Engineer: The target is a DUF7344 domain-containing protein from Halohasta.

Target sequence: MSNSHPPTQTDASTLLTDTIRRRICSILTDPDPPVSERDLAGELAARCLDTPANEITPDQRQQQLIQLHHHQLPKLADYGLVTYDQSMRTVSITDAGREALAAVSDGQQNPRAAVTVTN

Starting binder: SEEESLKEAYYLVSYFERKSKSMSPEEAVEYLRYLIKFLEEYLSSEDALEILRRLEKIVKDLSDDKKKILEKIIDEAEKKFNQ

Predicted structure:
Amino acid sequence: MSNSHPPTQTDASTLLTDTIRRRICSILTDPDPPVSERDLAGELAARCLDTPANEITPDQRQQQLIQLHHHQLPKLADYGLVTYDQSMRTVSITDAGREALAAVSDGQQNPRAAVTVTN
Amino acid sequence: SEEESLKEAYYLVSYFERKSKSMSPEEAVEYLRYLIKFLEEYLSSEDALEILRRLEKIVKDLSDDKKKILEKIIDEAEKKFNQ
Repeated sequence: MSNSHPPTQTDASTLLTDTIRRRICSILTDPDPPVSERDLAGELAARCLDTPANEITPDQRQQQLIQLHHHQLPKLADYGLVTYDQSMRTVSITDAGREALAAVSDGQQNPRAAVTVTN
Repeated sequence: SEEESLKEAYYLVSYFERKSKSMSPEEAVEYLRYLIKFLEEYLSSEDALEILRRLEKIVKDLSDDKKKILEKIIDEAEKKFNQ
């Protein structure tokens, strides 16, 4: 009963073990918030393809925009890592998102954050 | 992990259930094709077919301008997973 499994800080940092969600949050730490979804889509495409942002095609941007709008941003917002205004199409990283991103970087050397002991 | 992928798939289904009525036909097709690619990449055929059956129930409640095209997309995906 007391262990009802609500989303927790551990669940939130587990989201950023995913490479795409980690890149999204990393991109969001640099510019002043709020960041437009369209600008985020372009920068995400650039990083995924290792290509300068000004060389990203409209189709490449659109593929990332679909994923961001329908999947990644709603989920990151549900877990409190970003605030996502779907009507204005803007996104801001939260303090929890910054903390989760930092934990994943340290977690490569200290995996404790993601682990209930499986041994 | 497979458990995480299945949880992710159920999240995507739940999101579609909440938003599909407000999507244009074009947006709904985009979303469904994205979801089916996720199923192909991360789930077993058995789990993917269960997800597709849930999507089919959602699509049956949609307006005619979305229903037929989305059912066709689901049917094509089901055939692919059943091969």

Analyst: The structures and outcomes here are all computed predictions, with no binding measurements behind them.

Engineer: The binder's E8, in its first helix, forms salt bridges with target R21 and K75 and hydrogen-bonds to target H71. Is E8→T going to bind worse?

Analyst: Yes, far worse by prediction, with no reliable placement on the target. Short, neutral threonine presumably cannot replace those salt bridges.

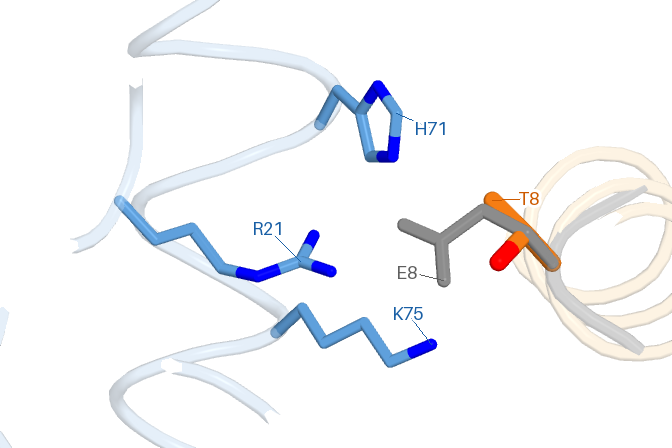
E8→T overlaid on the earlier pose near R21, H71 and K75, with the old side chain gray, the new one orange and target residues blue. Each close-up shows one of several predicted models, with close polar atoms joined by dashes; a bond that most other predictions lack is treated as absent in the text.

Engineer: E8 also rests against target H71 and K75. If we swap in E8→F, does the hold change?

Analyst: Yes, the modelled hold drops sharply and the pose becomes uncertain. A ring apparently cannot make up for the lost charge.

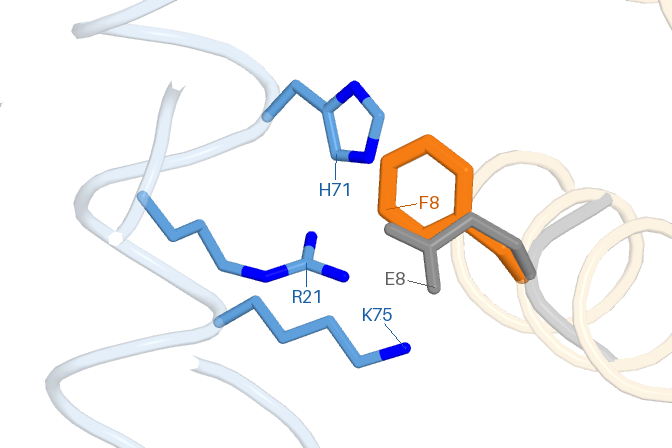
E8→F overlaid on the earlier pose near target R21, H71 and K75.

Engineer: Along that helix, Y11 lies against target K75 and L12 against H71. Is Y11→K + L12→M an upgrade?

Analyst: No, a large predicted downgrade, without a dependable pose. Lysine might be repelled by K75, but either change could be responsible.

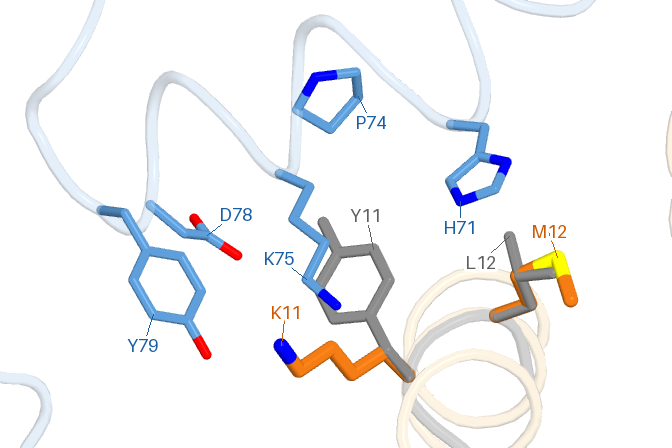
Y11→K + L12→M overlaid on the earlier pose near target H71, P74, K75, D78 and Y79.

Engineer: Suppose E8→L replaces the glutamate bridging target R21 and K75. What happens?

Analyst: Binding would probably weaken greatly, and no clear pose emerges. Leucine is similar in size, which again points to the charge.

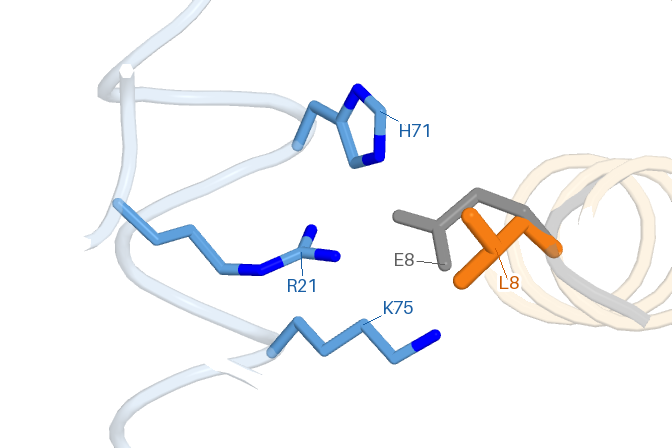
E8→L overlaid on the earlier pose near target R21, H71 and K75.

Engineer: L12 touches target H71, while E30, in the second helix, hydrogen-bonds to Q62 and touches I66. Is L12→P + E30→D better, worse or the same?

Analyst: Much worse in the prediction, with placement unresolved. Proline may disrupt the first helix, though aspartate's shorter reach could also matter.

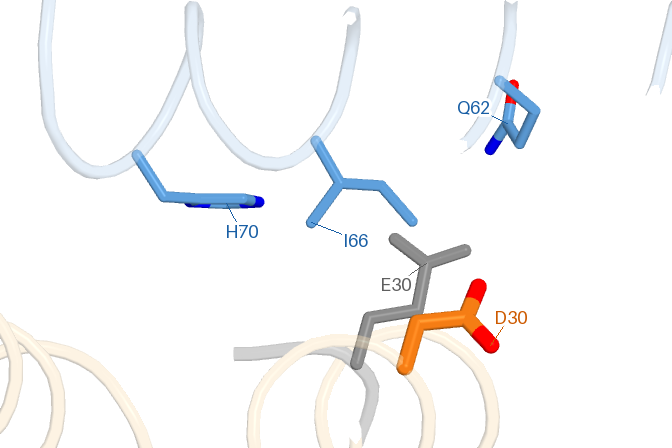
E30→D with target Q62, I66 and H70.

Engineer: Second-helix Y34 sits against target I66, Q67 and H71, hydrogen-bonding to H71. Will E8→R + Y34→L, also altering the salt-bridging glutamate, bind worse?

Analyst: Yes, far worse as computed, with no trustworthy pose. Arginine likely repels target R21 and K75, and leucine lacks tyrosine's ring and hydroxyl.

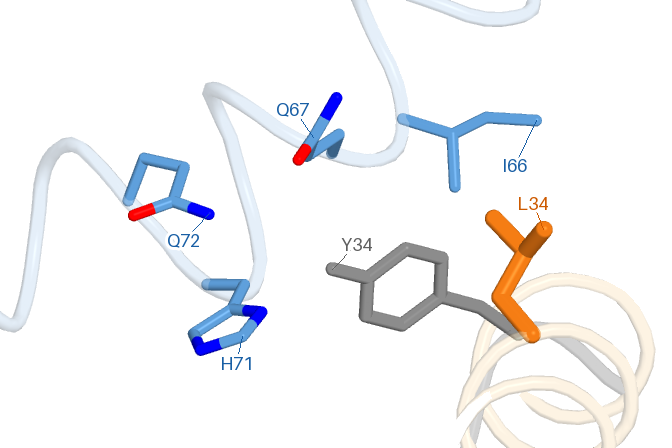
Y34→L overlaid on the earlier pose near target I66, Q67, H71 and Q72.

Engineer: First-helix Y15 touches target H70 and P74 and hydrogen-bonds to Q86. Does E8→R + Y15→H alter the hold?

Analyst: Yes, much of the predicted hold is lost, and the pose is doubtful. Charge reversal could explain that, leaving histidine's effect unknown.

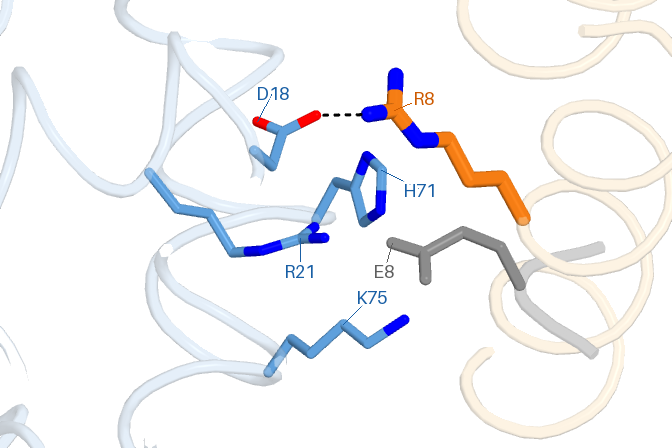
E8→R with target D18, R21, H71 and K75.

Engineer: Y31, in the second helix, leans on target H70. Is Y31→F an upgrade?

Analyst: Yes, a large predicted upgrade, and this mutant becomes the incumbent. F31 still meets H70. Binder R18 gains a salt bridge to target D78 and binder E30 a hydrogen bond to H70, while E8 loses its packing against H71. Dropping the hydroxyl may let the helices settle more favorably.

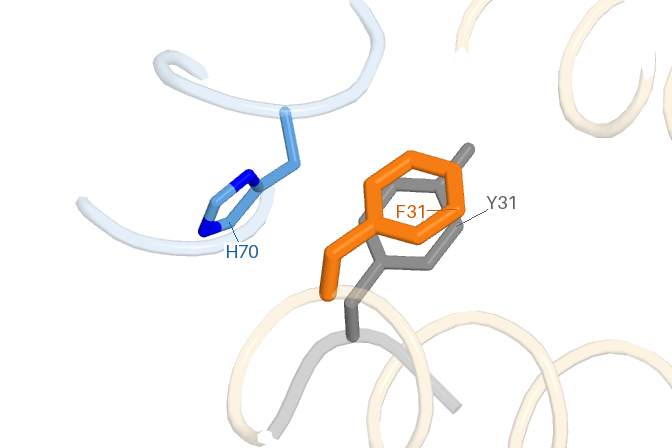
Y31→F with target H70.

Engineer: Second-helix E27 only grazes target H69, H70 and R89, and third-helix D47 has no lasting target contact. Suppose we introduce E27→Y + D47→R?

Analyst: Binding would probably weaken greatly. Y27 lies against H69 and H70 and hydrogen-bonds to H69's backbone and Q86, while R47 makes no stable contact. Binder E8, Y34 and F38 gain histidine contacts, but E30 leaves target Q62 and I66. These contacts don't readily explain the drop.

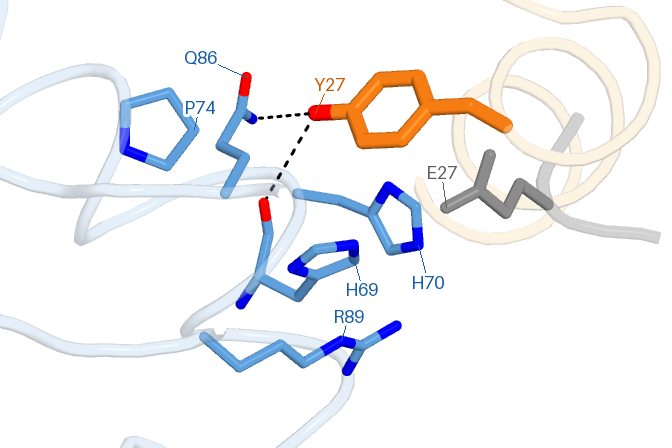
E27→Y with target H69, H70, P74, Q86 and R89.

Engineer: The incumbent's Y11 hydrogen-bonds to target D78 and K75's backbone, and Y34 to H71. How does Y11→D + Y34→F compare?

Analyst: It is predicted to be far worse, with no settled pose. Aspartate may be repelled by D78, and phenylalanine cannot supply that bond to H71. Their separate effects are unknown.

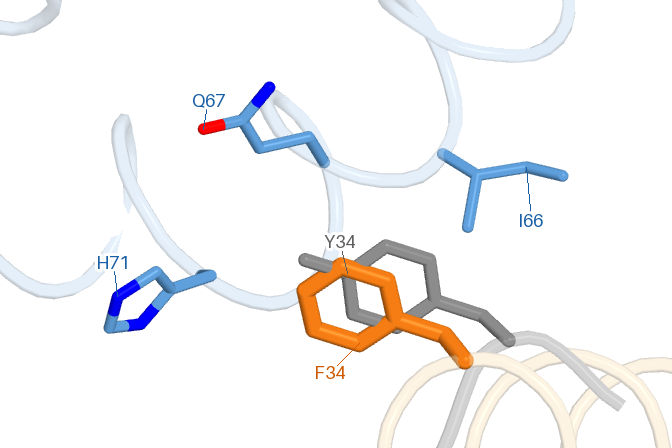
Y34→F with target I66, Q67 and H71.

Engineer: E30 hydrogen-bonds to target Q62 and H70, and F31 touches H70. Will E30→M + F31→L bind worse?

Analyst: Yes, far worse as modelled. M30 touches Q62 and I66 without hydrogen bonds, and L31 still meets H70. Binder E8 and Y15 gain contacts, but R18's bridge to target D78 disappears. Losing polar contacts or the ring could be the cause.

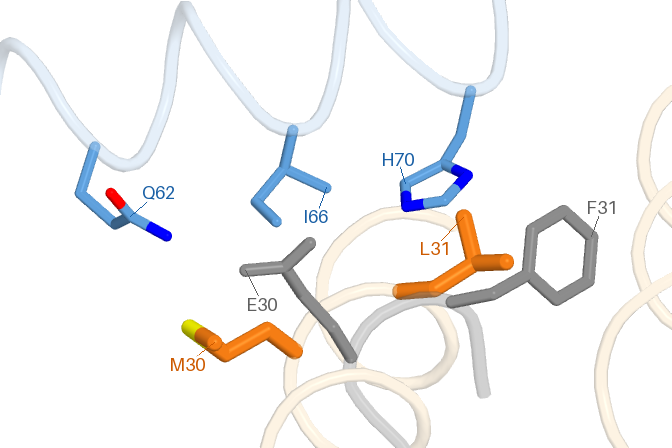
E30→M + F31→L with target Q62, I66 and H70.

Engineer: E8 and Y34 both hydrogen-bond to target H71. If we swap in E8→R + Y34→F, does the hold differ?

Analyst: Yes, the predicted hold falls steeply, leaving no credible pose. Both bonding groups go, and arginine probably repels target R21 and K75.

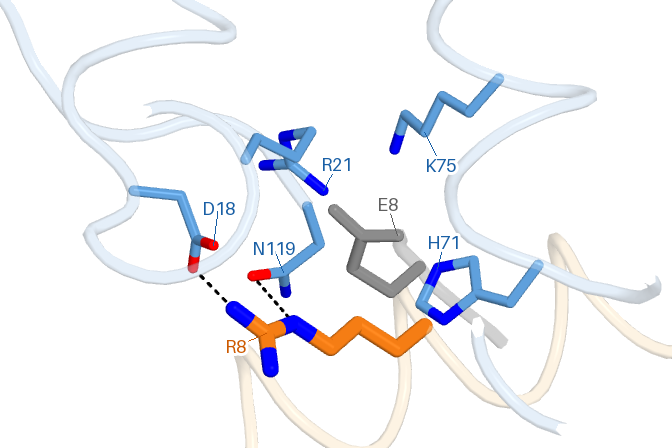
E8→R with target D18, R21, H71, K75 and N119.

Engineer: Y11 contacts target K75 and D78, while E27 just brushes H69, H70 and R89. Is Y11→W + E27→Y an upgrade?

Analyst: Yes, a predicted upgrade, and the new incumbent. W11 spreads across P74, K75 and D78, hydrogen-bonding to D78. Y27 rests against H69 and H70, bonding to H69's backbone and Q86. The pose shifts: binder E8 and F38 pack against H71 and Y34 against H70, while Y15 releases Q86 and E30 releases Q62 and I66. Broader aromatic coverage may help, but E27→Y also appeared in a much poorer mutant, so neither change earns sole credit.

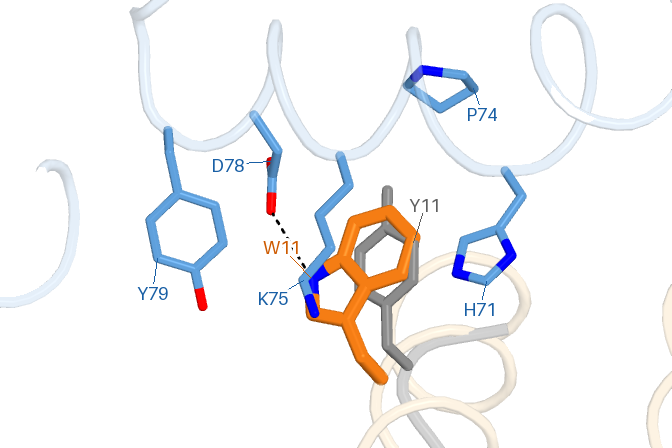
Y11→W with target H71, P74, K75, D78 and Y79.

Engineer: E30 now only skims target H70. Suppose we introduce E30→L?

Analyst: Binding would probably weaken. Leucine also scarcely reaches H70, so the contacts don't explain it, and the incumbent stays.

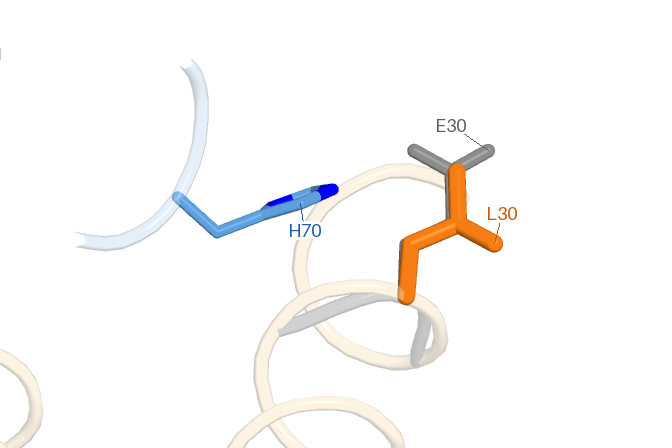
E30→L near target H70, with the old binder overlaid on the new pose.

Engineer: E8 still bridges target R21 and K75 and bonds to H71. Is E8→Y better, worse or the same?

Analyst: Far worse by prediction, with placement uncertain. A hydroxyl seems to be no substitute for negative charge.

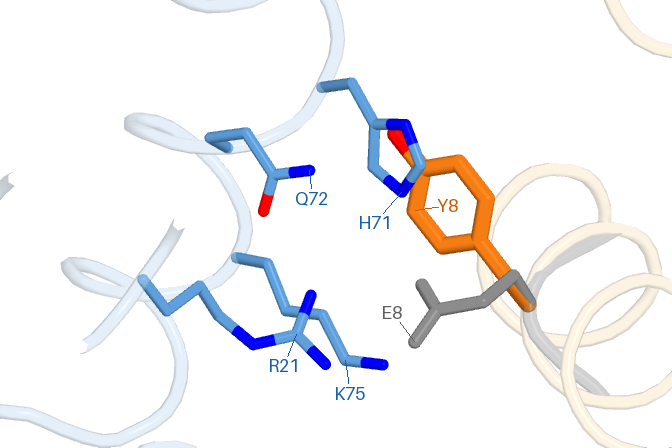
E8→Y overlaid on the earlier pose near target R21, H71, Q72 and K75.

Engineer: E8 has those same partners, and Y15 rests on target P74. Is E8→D + Y15→R going to bind worse?

Analyst: No, it is predicted to bind better and becomes the incumbent. D8 keeps both salt bridges and touches H71, though it loses the hydrogen bond and sits near the like-charged target D18. R15 still meets P74. As the pose shifts, binder W11 reaches H71, E30 regains I66, and Y27 bonds to H69's side chain instead of its backbone. Target D78 loses W11's packing and R18's salt bridge. Keeping the acid probably preserves the anchor, but the gain belongs to the pair.

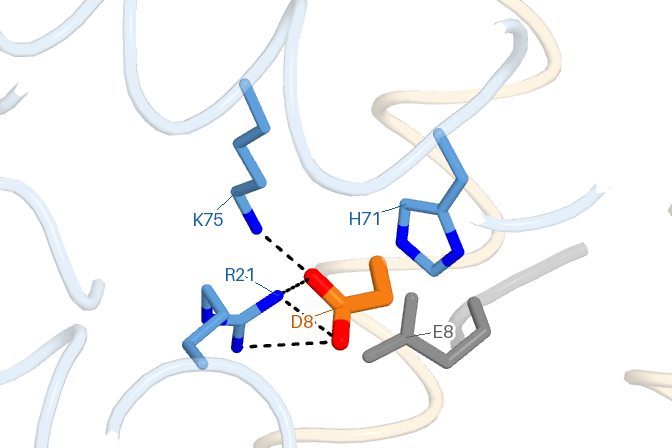
E8→D with target R21, H71 and K75.

Engineer: Which design is best overall?

Analyst: This one, carrying E8→D + Y11→W + Y15→R + E27→Y + Y31→F. Its predicted binding is far better than the start's, with a confidently modelled interface.

Final binder: SEEESLKDAYWLVSRFERKSKSMSPEYAVEFLRYLIKFLEEYLSSEDALEILRRLEKIVKDLSDDKKKILEKIIDEAEKKFNQ

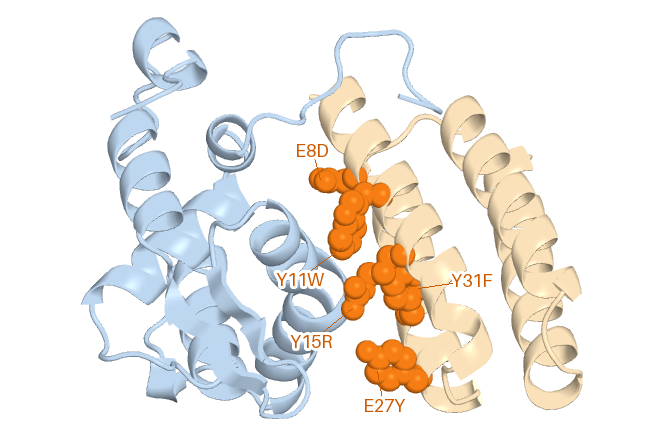
The final complex, with the target pale blue, the binder pale orange and the changed side chains as orange spheres.

Engineer: What does this target want from a binder?

Analyst: The predictions favor an acid at binder position 8, facing target R21 and K75, and aromatic rings along the target's histidine-rich helix. Binder F31 against H70 is the one gain traced to a single change. W11 spans target H71, P74 and K75 and bonds to D78, while Y27 covers H69 and H70. Binder Y34 meets I66, Q67 and H71, with L12 and F38 also against H71. Position 15 accepts arginine against P74, and position 30 favors glutamate, which bonds to H70, over leucine.

The predictions argue most clearly against a neutral residue at position 8. Arginine there, charged residues at 11, proline at 12 and replacing Y34 also look risky, though those appear only alongside other changes.